# Point mutations in a nanobody designed against glutaredoxin

The target was a glutaredoxin from Mesangiospermae.

Target sequence: MEKVQRMTREHGVVIFSKSTCCLSYAVSILFQDLGVIPYVCEIDHESDGKEMEKALIRMGVNSSFMFPAIFIGGLLVGSTNEVMSLHLQGSLIKLIKPYMSNLKSN

Starting nanobody, numbered sequentially along its chain: EVQLVESGGGVVQPGGSLRLSCAASGFTFDDYIDYWYRQAAGIERELIAYILDDGVSLYVDSVKGRFTISRDNSENTMYLQMNSLRAEDTGLYYCARLDIEDSGYPFYEDDFGHWGQGTLVTVSS

Backbone model:
Amino acid sequence: MEKVQRMTREHGVVIFSKSTCCLSYAVSILFQDLGVIPYVCEIDHESDGKEMEKALIRMGVNSSFMFPAIFIGGLLVGSTNEVMSLHLQGSLIKLIKPYMSNLKSN
Amino acid sequence: EVQLVESGGGVVQPGGSLRLSCAASGFTFDDYIDYWYRQAAGIERELIAYILDDGVSLYVDSVKGRFTISRDNSENTMYLQMNSLRAEDTGLYYCARLDIEDSGYPFYEDDFGHWGQGTLVTVSS
């Protein structure tokens, strides 16, 4: 639990995923096209992956539709559909703009 | 420099409601994100919600469905409507503002530099 919370605080965009999830790759490419490199954690490659799943559920990730789980600015956005909705609204770019440090966001 | 003042706290019974205000004064940024944090005794200050200038908002899971963050740009004031209050919501509530153009993600609460006095919310029977 502490590890997952720390990851969401230390990175502007965090994607929790499993290595078999093709939708997480598509979401990652979207962020990269918008100018942010997301921190991607494939929990099936983590030794504490089951504890990480429990922590994600406590943070509000739906146990039935867990992955990809996307956090922006330390709070859970949701999964692929929620991110795409924000993108189509024009809000996603605003949410991630503070974390585009490679684009002179400071 | 922008100064933020929290108000609206008080004592309520479980299941009650409060509306907190965060009034900004001084210089304003062109684009910014507004945040609500809270701090219970003996615990680190925690982020509970944030809102963009277009009204898009996100919440920590423990307050979803109960708290609503909103903003009145014409009054330069942000609000937190807190419904269905529980004892665990007791704490000191702070607002903060991040200039989107000047800052990266705040990795630590100290990245906001200075916290105000906050407004105290007490939920007790």
């Amino acid at each position: 639990m502490e590890k997952v919370q720390r990851m969401t605080r230390e990175h502007g965009v965090v994607i929790f995923s499993k290595s078999t999830c093709c939708l997480s790759y598509a979401v990652s490419i979207l962020f990269q096209d918008l100018g942010v490199i997301p921190y991607v954690c494939e929990i099936d490659h983590e030794s504490d992956g089951k504890e990480m799943e429990k922590a994600l559920i406590r943070m509000g990730v739906n146990s039935s539709f867990m992955f990809p789980a996307i956090f922006i600015g330390g709070l859970l956005v949701g999964s692929t559909n929620e991110v795409m909705s924000l993108h189509l609204q024009g809000s996603l770019i605003k949410l991630i703009k503070p974390y585009m440090s490679n684009l002179k966001s400071n | 420099e922008v100064q933020l003042v929290e108000s609206g706290g008080g004592v309520v019974q479980p299941g009650g409601s409060l509306r907190l205000s965060c009034a900004a004064s001084g210089f304003t940024f062109d684009d910014y994100i507004d945040y609500w944090y809270r701090q219970a005794a003996g615990i680190e200050r925690e982020l509970i919600a944030y809102i963009l200038d277009d009204g898009v908002s996100l919440y920590v899971d423990s307050v979803k469905g109960r708290f609503t963050i909103s903003r009145d740009n014409s009054e330069n004031t942000m609000y937190l409507q807190m419904n269905s209050l529980r004892a665990e919501d007791t704490g000191l509530y702070y607002c903060a503002r991040l200039d989107i153009e000047d800052s990266g993600y705040p990795f630590y609460e100290d990245d906001f530099g200075h916290w105000g006095q906050g407004t105290l919310v007490t939920v007790s029977s």

The structures and binding effects described here, however plausible, were computed and not measured.

1. Mutating Ile100 to Asp in the binder's CDR3 gave a far poorer predicted binder than the starting design, which remained the baseline. The isoleucine had rested against target Lys97 and Pro98, whereas the variant could not be placed reliably on the target. Aspartate offered a charge complementary to the lysine, but this probably could not make up for the lost nonpolar contact.

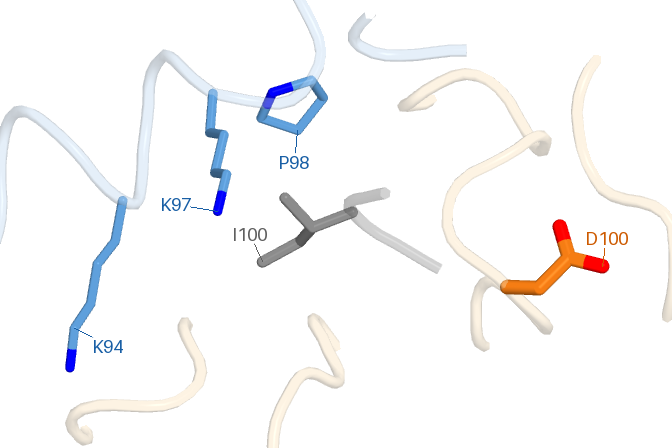
Ile100 to Asp is overlaid on the baseline pose, with the old side chain in gray, the new one in orange and target Lys94, Lys97 and Pro98 in blue. In every panel, a dashed line is a polar contact in that particular model; the description keeps to bonds found in a majority of the models.

2. When Tyr105 in CDR3 was changed to Phe, predicted affinity fell sharply. The tyrosine had only grazed target Pro98, yet removing its hydroxyl left no dependable model of the complex. So marginal a contact did not explain the size of the loss.

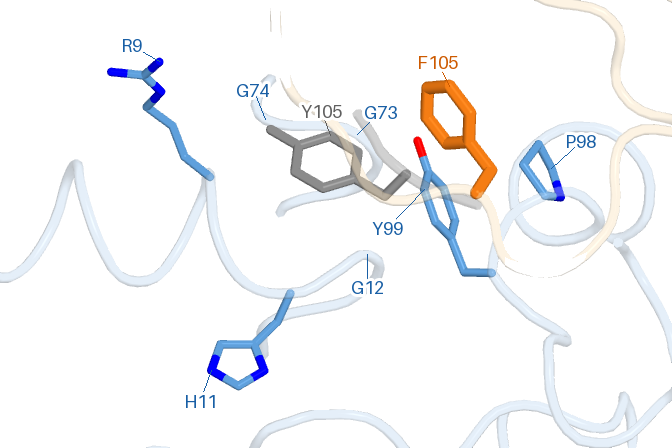
Tyr105 to Phe is overlaid on the baseline pose near target residues including Arg9, Pro98 and Tyr99.

3. The mutation of Leu58 to Phe in CDR2 was predicted to be very harmful. Leucine had lain against Leu75 and Val77 on a strand of the target, and with phenylalanine the binding mode became uncertain. As both side chains are hydrophobic, the likely difficulty was the size and rigidity of the ring.

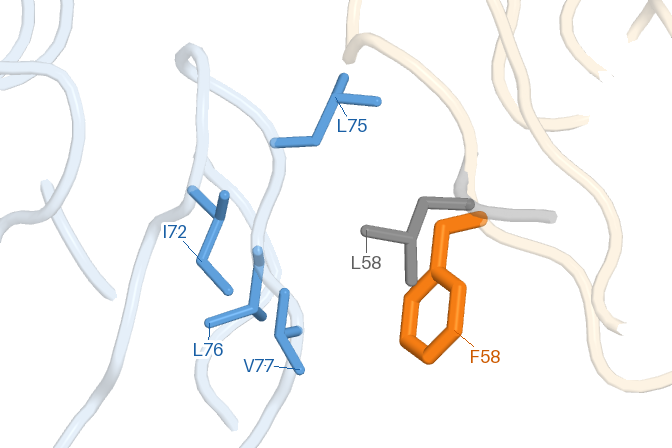
Leu58 to Phe is shown with target Ile72, Leu75, Leu76 and Val77.

4. Changing Leu52 to Phe, also in CDR2, produced what was expected to be a much weaker binder. The leucine had contacted Lys94 and Leu95 on a target helix, while the variant had no well-defined position. A flat, bulkier ring may have fitted that surface less well than a branched chain.

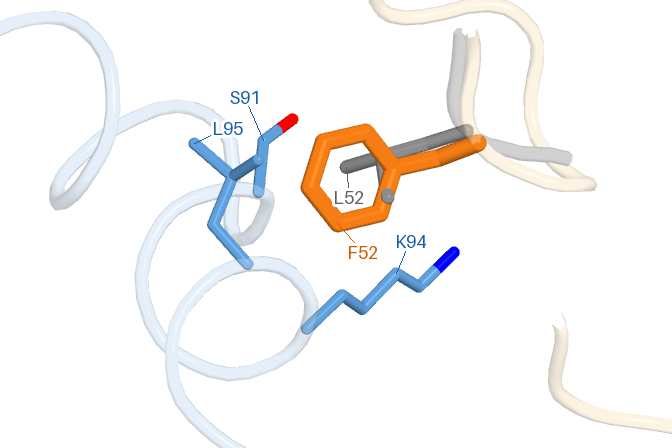
Leu52 to Phe is superimposed on the baseline pose beside target Ser91, Lys94 and Leu95.

5. This step changed binder Leu58 to Asp, and predicted affinity dropped steeply. No trustworthy arrangement replaced the packing against target Leu75 and Val77. Aspartate is branched much like leucine, but burying a carboxylate against hydrocarbon strips away its water without compensation, which plausibly accounted for the loss.

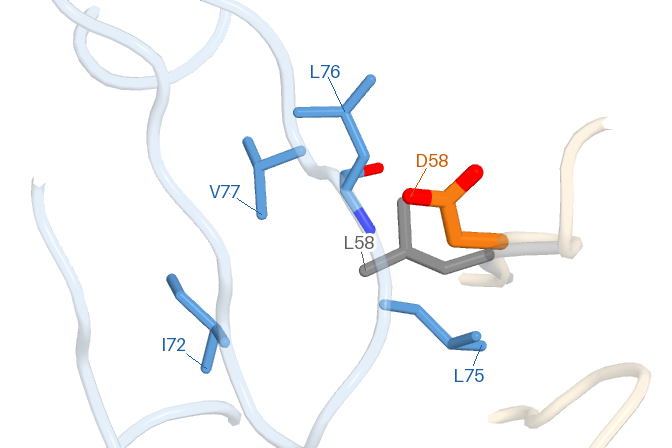
Leu58 to Asp is overlaid on the baseline pose with target Ile72, Leu75, Leu76 and Val77.

6. The CDR3 mutation Leu98 to Met made a far poorer predicted binder. Binder Leu98 had sat against target Pro98, but the methionine variant was not modelled with confidence. Hydrophobicity alone was apparently insufficient, perhaps because a flexible, unbranched chain covered the proline ring less snugly.

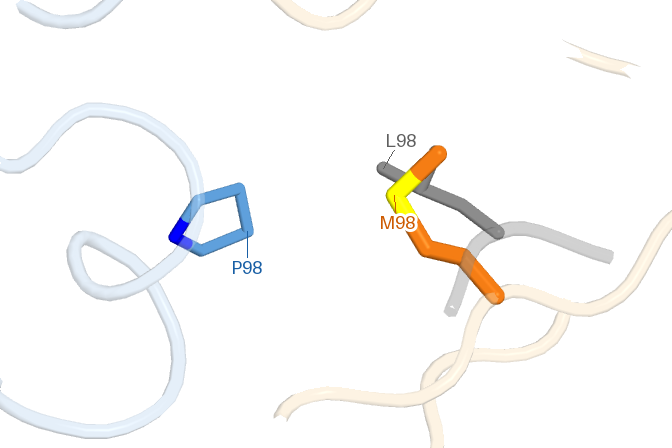
Binder Leu98 to Met is shown next to target Pro98.

7. Mutating binder Tyr105 to Trp was predicted to be strongly harmful. In place of a complex in which tyrosine brushed target Pro98, there was no reliable structure. Together with step 2, this suggested that a more hydrophobic aromatic residue was unwelcome here, although the contacts did not reveal why.

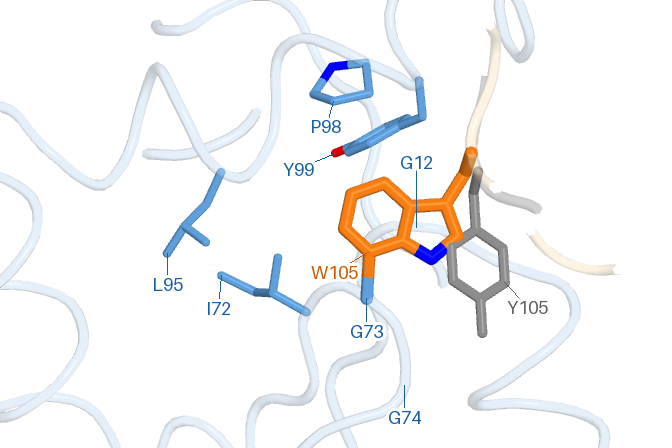
Tyr105 to Trp is shown among target residues including Gly73, Leu95, Pro98 and Tyr99.

8. With binder Leu58 mutated to Tyr, much weaker binding was expected. The variant's orientation was unresolved, so the contacts with target Leu75 and Val77 could no longer be assigned. Two aromatic residues and an acid had now fared badly, implying that this site needed both nonpolar character and modest size.

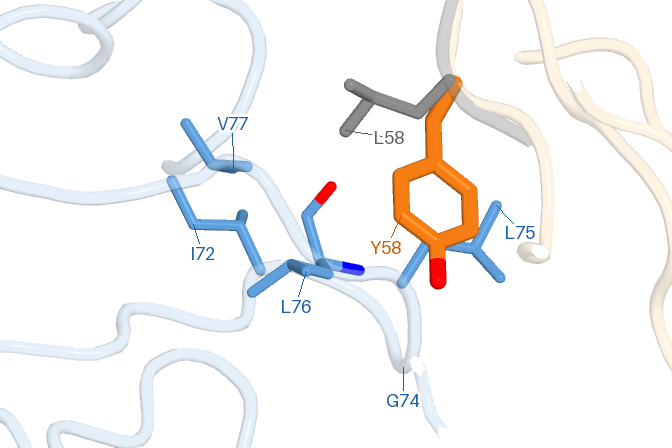
Leu58 to Tyr is superimposed on the baseline pose near target Ile72 and Gly74 through Val77.

9. Predicted affinity fell when binder Tyr105 was changed to Thr. Threonine made no persistent contact where tyrosine had lightly touched target Pro98, and binder Ile100 also lost its packing against that proline. The penalty was milder than with Phe or Trp, and may have reflected a shift in the surrounding loop.

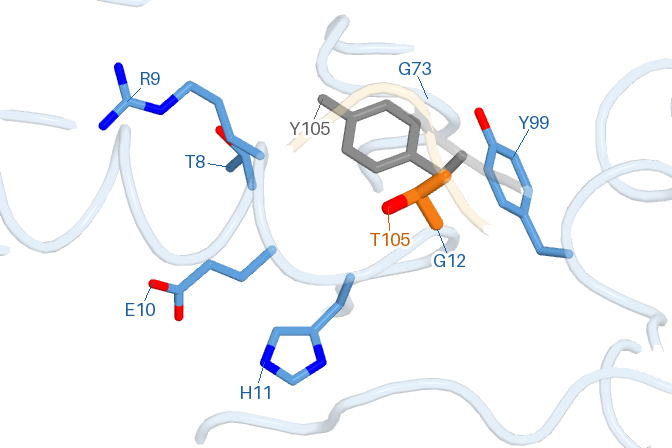
Tyr105 to Thr is shown with target Thr8 through Gly12, Gly73 and Tyr99.

10. The binder mutation Ile100 to Phe yielded a much poorer predicted binder. Isoleucine's fit against target Lys97 and Pro98 gave way to a complex too uncertain to interpret. Since neither aspartate nor phenylalanine could substitute, a compact aliphatic side chain seemed to suit this part of the helix.

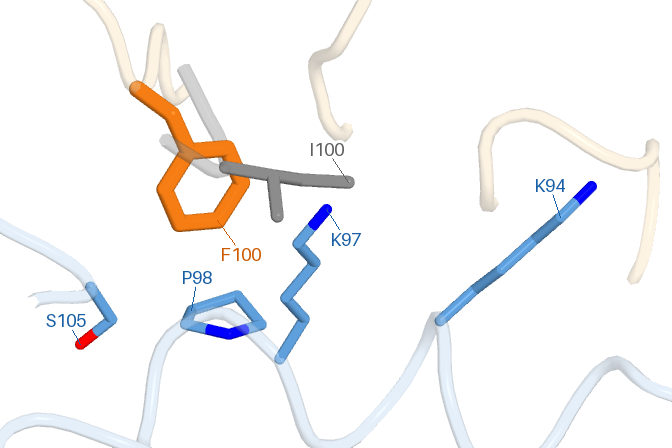
Ile100 to Phe is overlaid on the baseline pose with target Lys94, Lys97, Pro98 and Ser105.

11. Changing binder Leu98 to Pro caused a large fall in predicted affinity. The leucine had met target Pro98, and no credible placement emerged without it. Proline has a shorter reach and restricts the backbone, so it could have both removed the contact and distorted the base of CDR3.

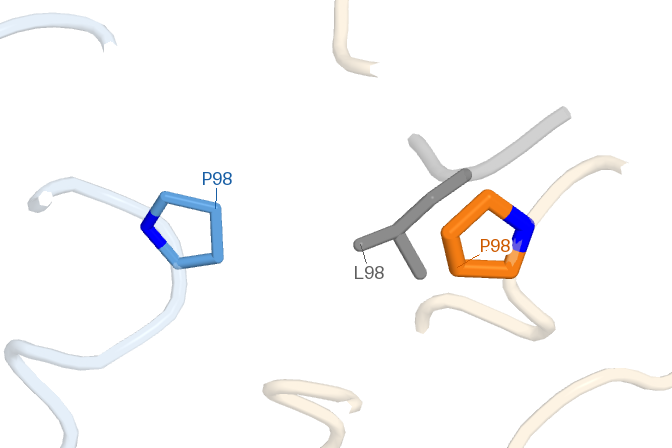
Binder Leu98 to Pro is superimposed on the baseline pose beside target Pro98.

12. In CDR2, Tyr50 to Phe was predicted to be highly harmful. The tyrosine had formed a hydrogen bond to the backbone of target Ile72 while lying against Gly73, Leu75 and Leu95, whereas the variant could not be positioned with any certainty. Phenylalanine retains the ring, which pointed to the hydroxyl and its hydrogen bond as the important loss.

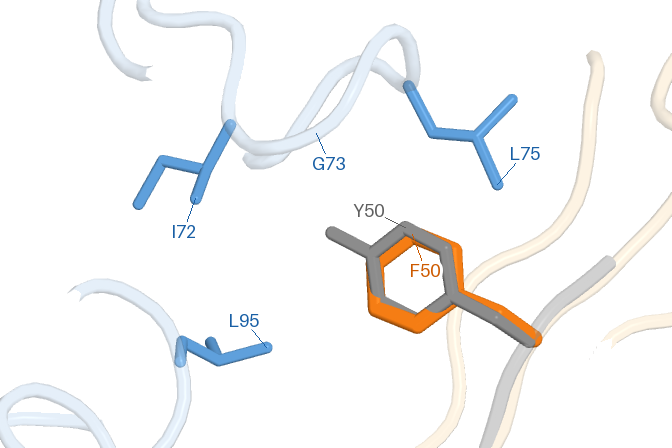
Tyr50 to Phe is overlaid on the baseline pose with target Ile72, Gly73, Leu75 and Leu95.

13. When Tyr108 in CDR3 was changed to Arg, predicted affinity rose sharply, and the variant became the baseline. Tyrosine had only skimmed target Arg9, and arginine made no lasting target contact of its own. However, the neighbouring binder Glu109 gained a salt bridge to Arg9, while binder Ile100 lost contact with target Pro98. The benefit was therefore probably indirect, with the altered loop allowing the glutamate to reach its partner.

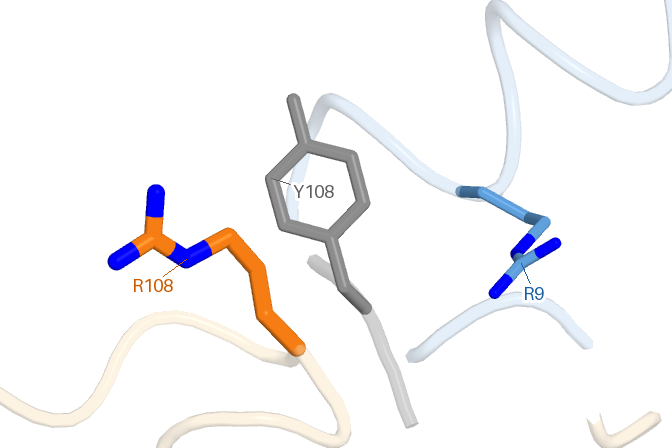
Tyr108 to Arg is shown with target Arg9.

14. Mutating binder Tyr105 to Glu gave a better predicted binder, and this mutation joined Arg108 in the baseline. Tyrosine had been in glancing contact with target Pro98 and Tyr99, whereas glutamate had no consistent partner on the target. Elsewhere, binder Ile100 regained its packing against Pro98, and binder Ser103 formed a backbone hydrogen bond with target Asn102. A well-solvated side chain may have let the loop settle closer. Threonine, also polar, had been unfavorable in step 9, so the gain may have depended on the charge or on the presence of Arg108.

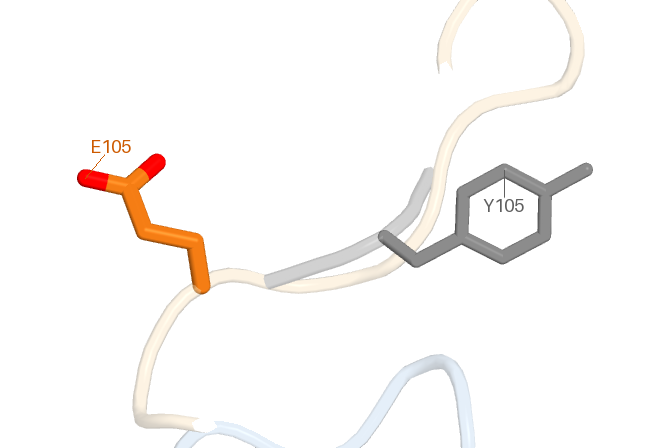
Tyr105 to Glu is shown with the previous binder superimposed on the new pose.

15. The binder mutation Tyr50 to Val was predicted to be harmful and was not retained. Valine still touched target Leu75 but lost the hydrogen bond to Ile72 and the contacts with Gly73 and Leu95. Binder Ile33 moved from target Pro98 to Lys94, and binder Leu47 and Leu52 picked up target Gly73 and Lys94, respectively. Meanwhile, binder Leu58 parted from target Val77, and binder Asp61 from target Gly60. The interface seemed to shift around the smaller residue without fully compensating. The baseline had changed since step 12, so the milder loss did not establish that Val was preferable to Phe.

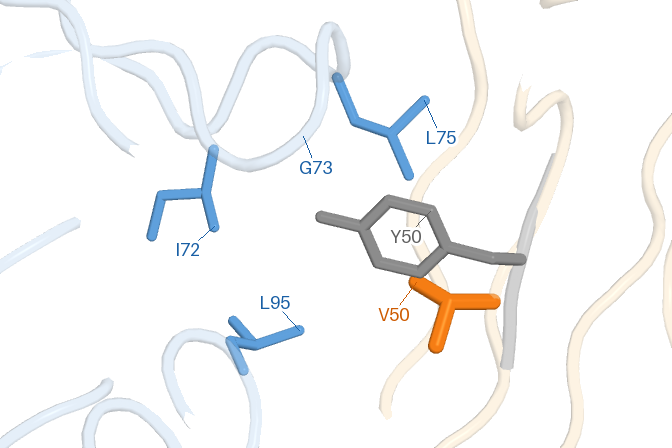
Tyr50 to Val is shown with target Ile72, Gly73, Leu75 and Leu95.

16. With Glu109 in CDR3 mutated to Ser, the nanobody was expected to be a weaker binder, and the baseline stood. The short, neutral serine lost the salt bridge to target Arg9 and found no stable contact instead. The hydrogen bond between binder Ser103 and target Asn102 also disappeared, as did the packing of binder Pro106 against target Tyr99. This was consistent with the salt bridge helping to hold CDR3 in place.

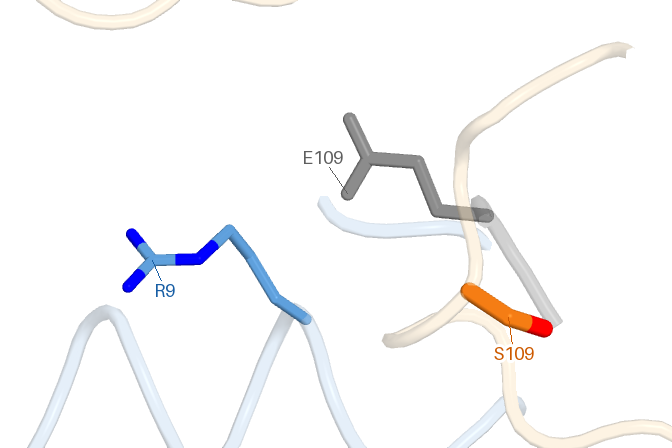
Glu109 to Ser is shown beside target Arg9.

17. Changing Asp54 to Glu in CDR2 lowered predicted affinity, and the mutation was not kept. Both acids made a hydrogen bond to target Ser91 and a salt bridge to Lys94, so the local contacts did not explain the result. In CDR3, however, Ile100 lost target Pro98, and Ser103 lost its bond to target Asn102. Accommodating the extra methylene may have displaced the binder enough to loosen these contacts.

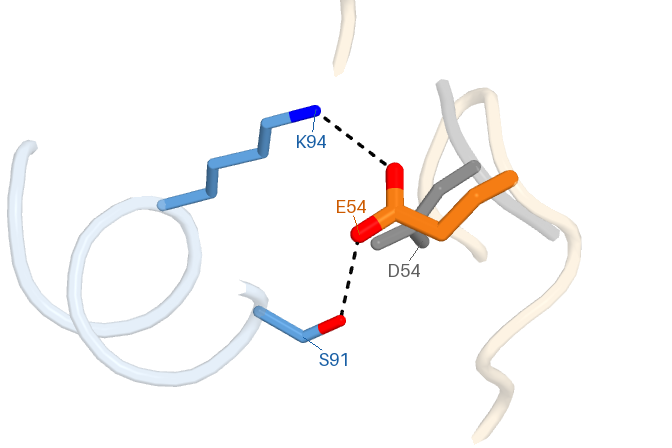
Asp54 to Glu is shown with target Ser91 and Lys94.

The best design overall carried Tyr108 to Arg and Tyr105 to Glu. It was a far better predicted binder than the starting nanobody, and its interface was modelled with confidence.

Final sequence: EVQLVESGGGVVQPGGSLRLSCAASGFTFDDYIDYWYRQAAGIERELIAYILDDGVSLYVDSVKGRFTISRDNSENTMYLQMNSLRAEDTGLYYCARLDIEDSGEPFREDDFGHWGQGTLVTVSS

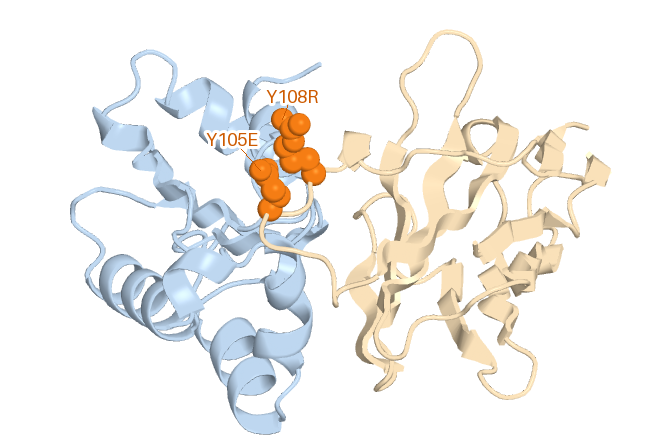
The final complex is shown with the target in pale blue, the binder in pale orange and the side chains from Tyr105 to Glu and Tyr108 to Arg as orange spheres.

Against this glutaredoxin, the predictions favored a closely fitted nonpolar interface. Binder Tyr50 supplied both a ring for target Gly73, Leu75 and Leu95 and a hydroxyl for the Ile72 backbone. Branched aliphatic residues were preferred at the other packing sites tested: binder Leu58 against target Leu75 and Val77, Leu52 against target Leu95, and Leu98 and Ile100 around target Pro98.

The favored polar contacts came from binder acids, with the short Asp54 facing target Ser91 and Lys94, and Glu109 pairing with target Arg9. Binder Glu105 and Arg108 appeared to help indirectly, by letting neighbouring CDR3 residues engage the target. The predictions argued against aromatic rings at binder positions 52, 58 and 100, aspartate at 58 or 100, Met or Pro at 98, and Phe, Trp or Thr at 105, all tested on the starting design only. They also disfavored replacing Tyr50, lengthening Asp54 or removing the charge of Glu109.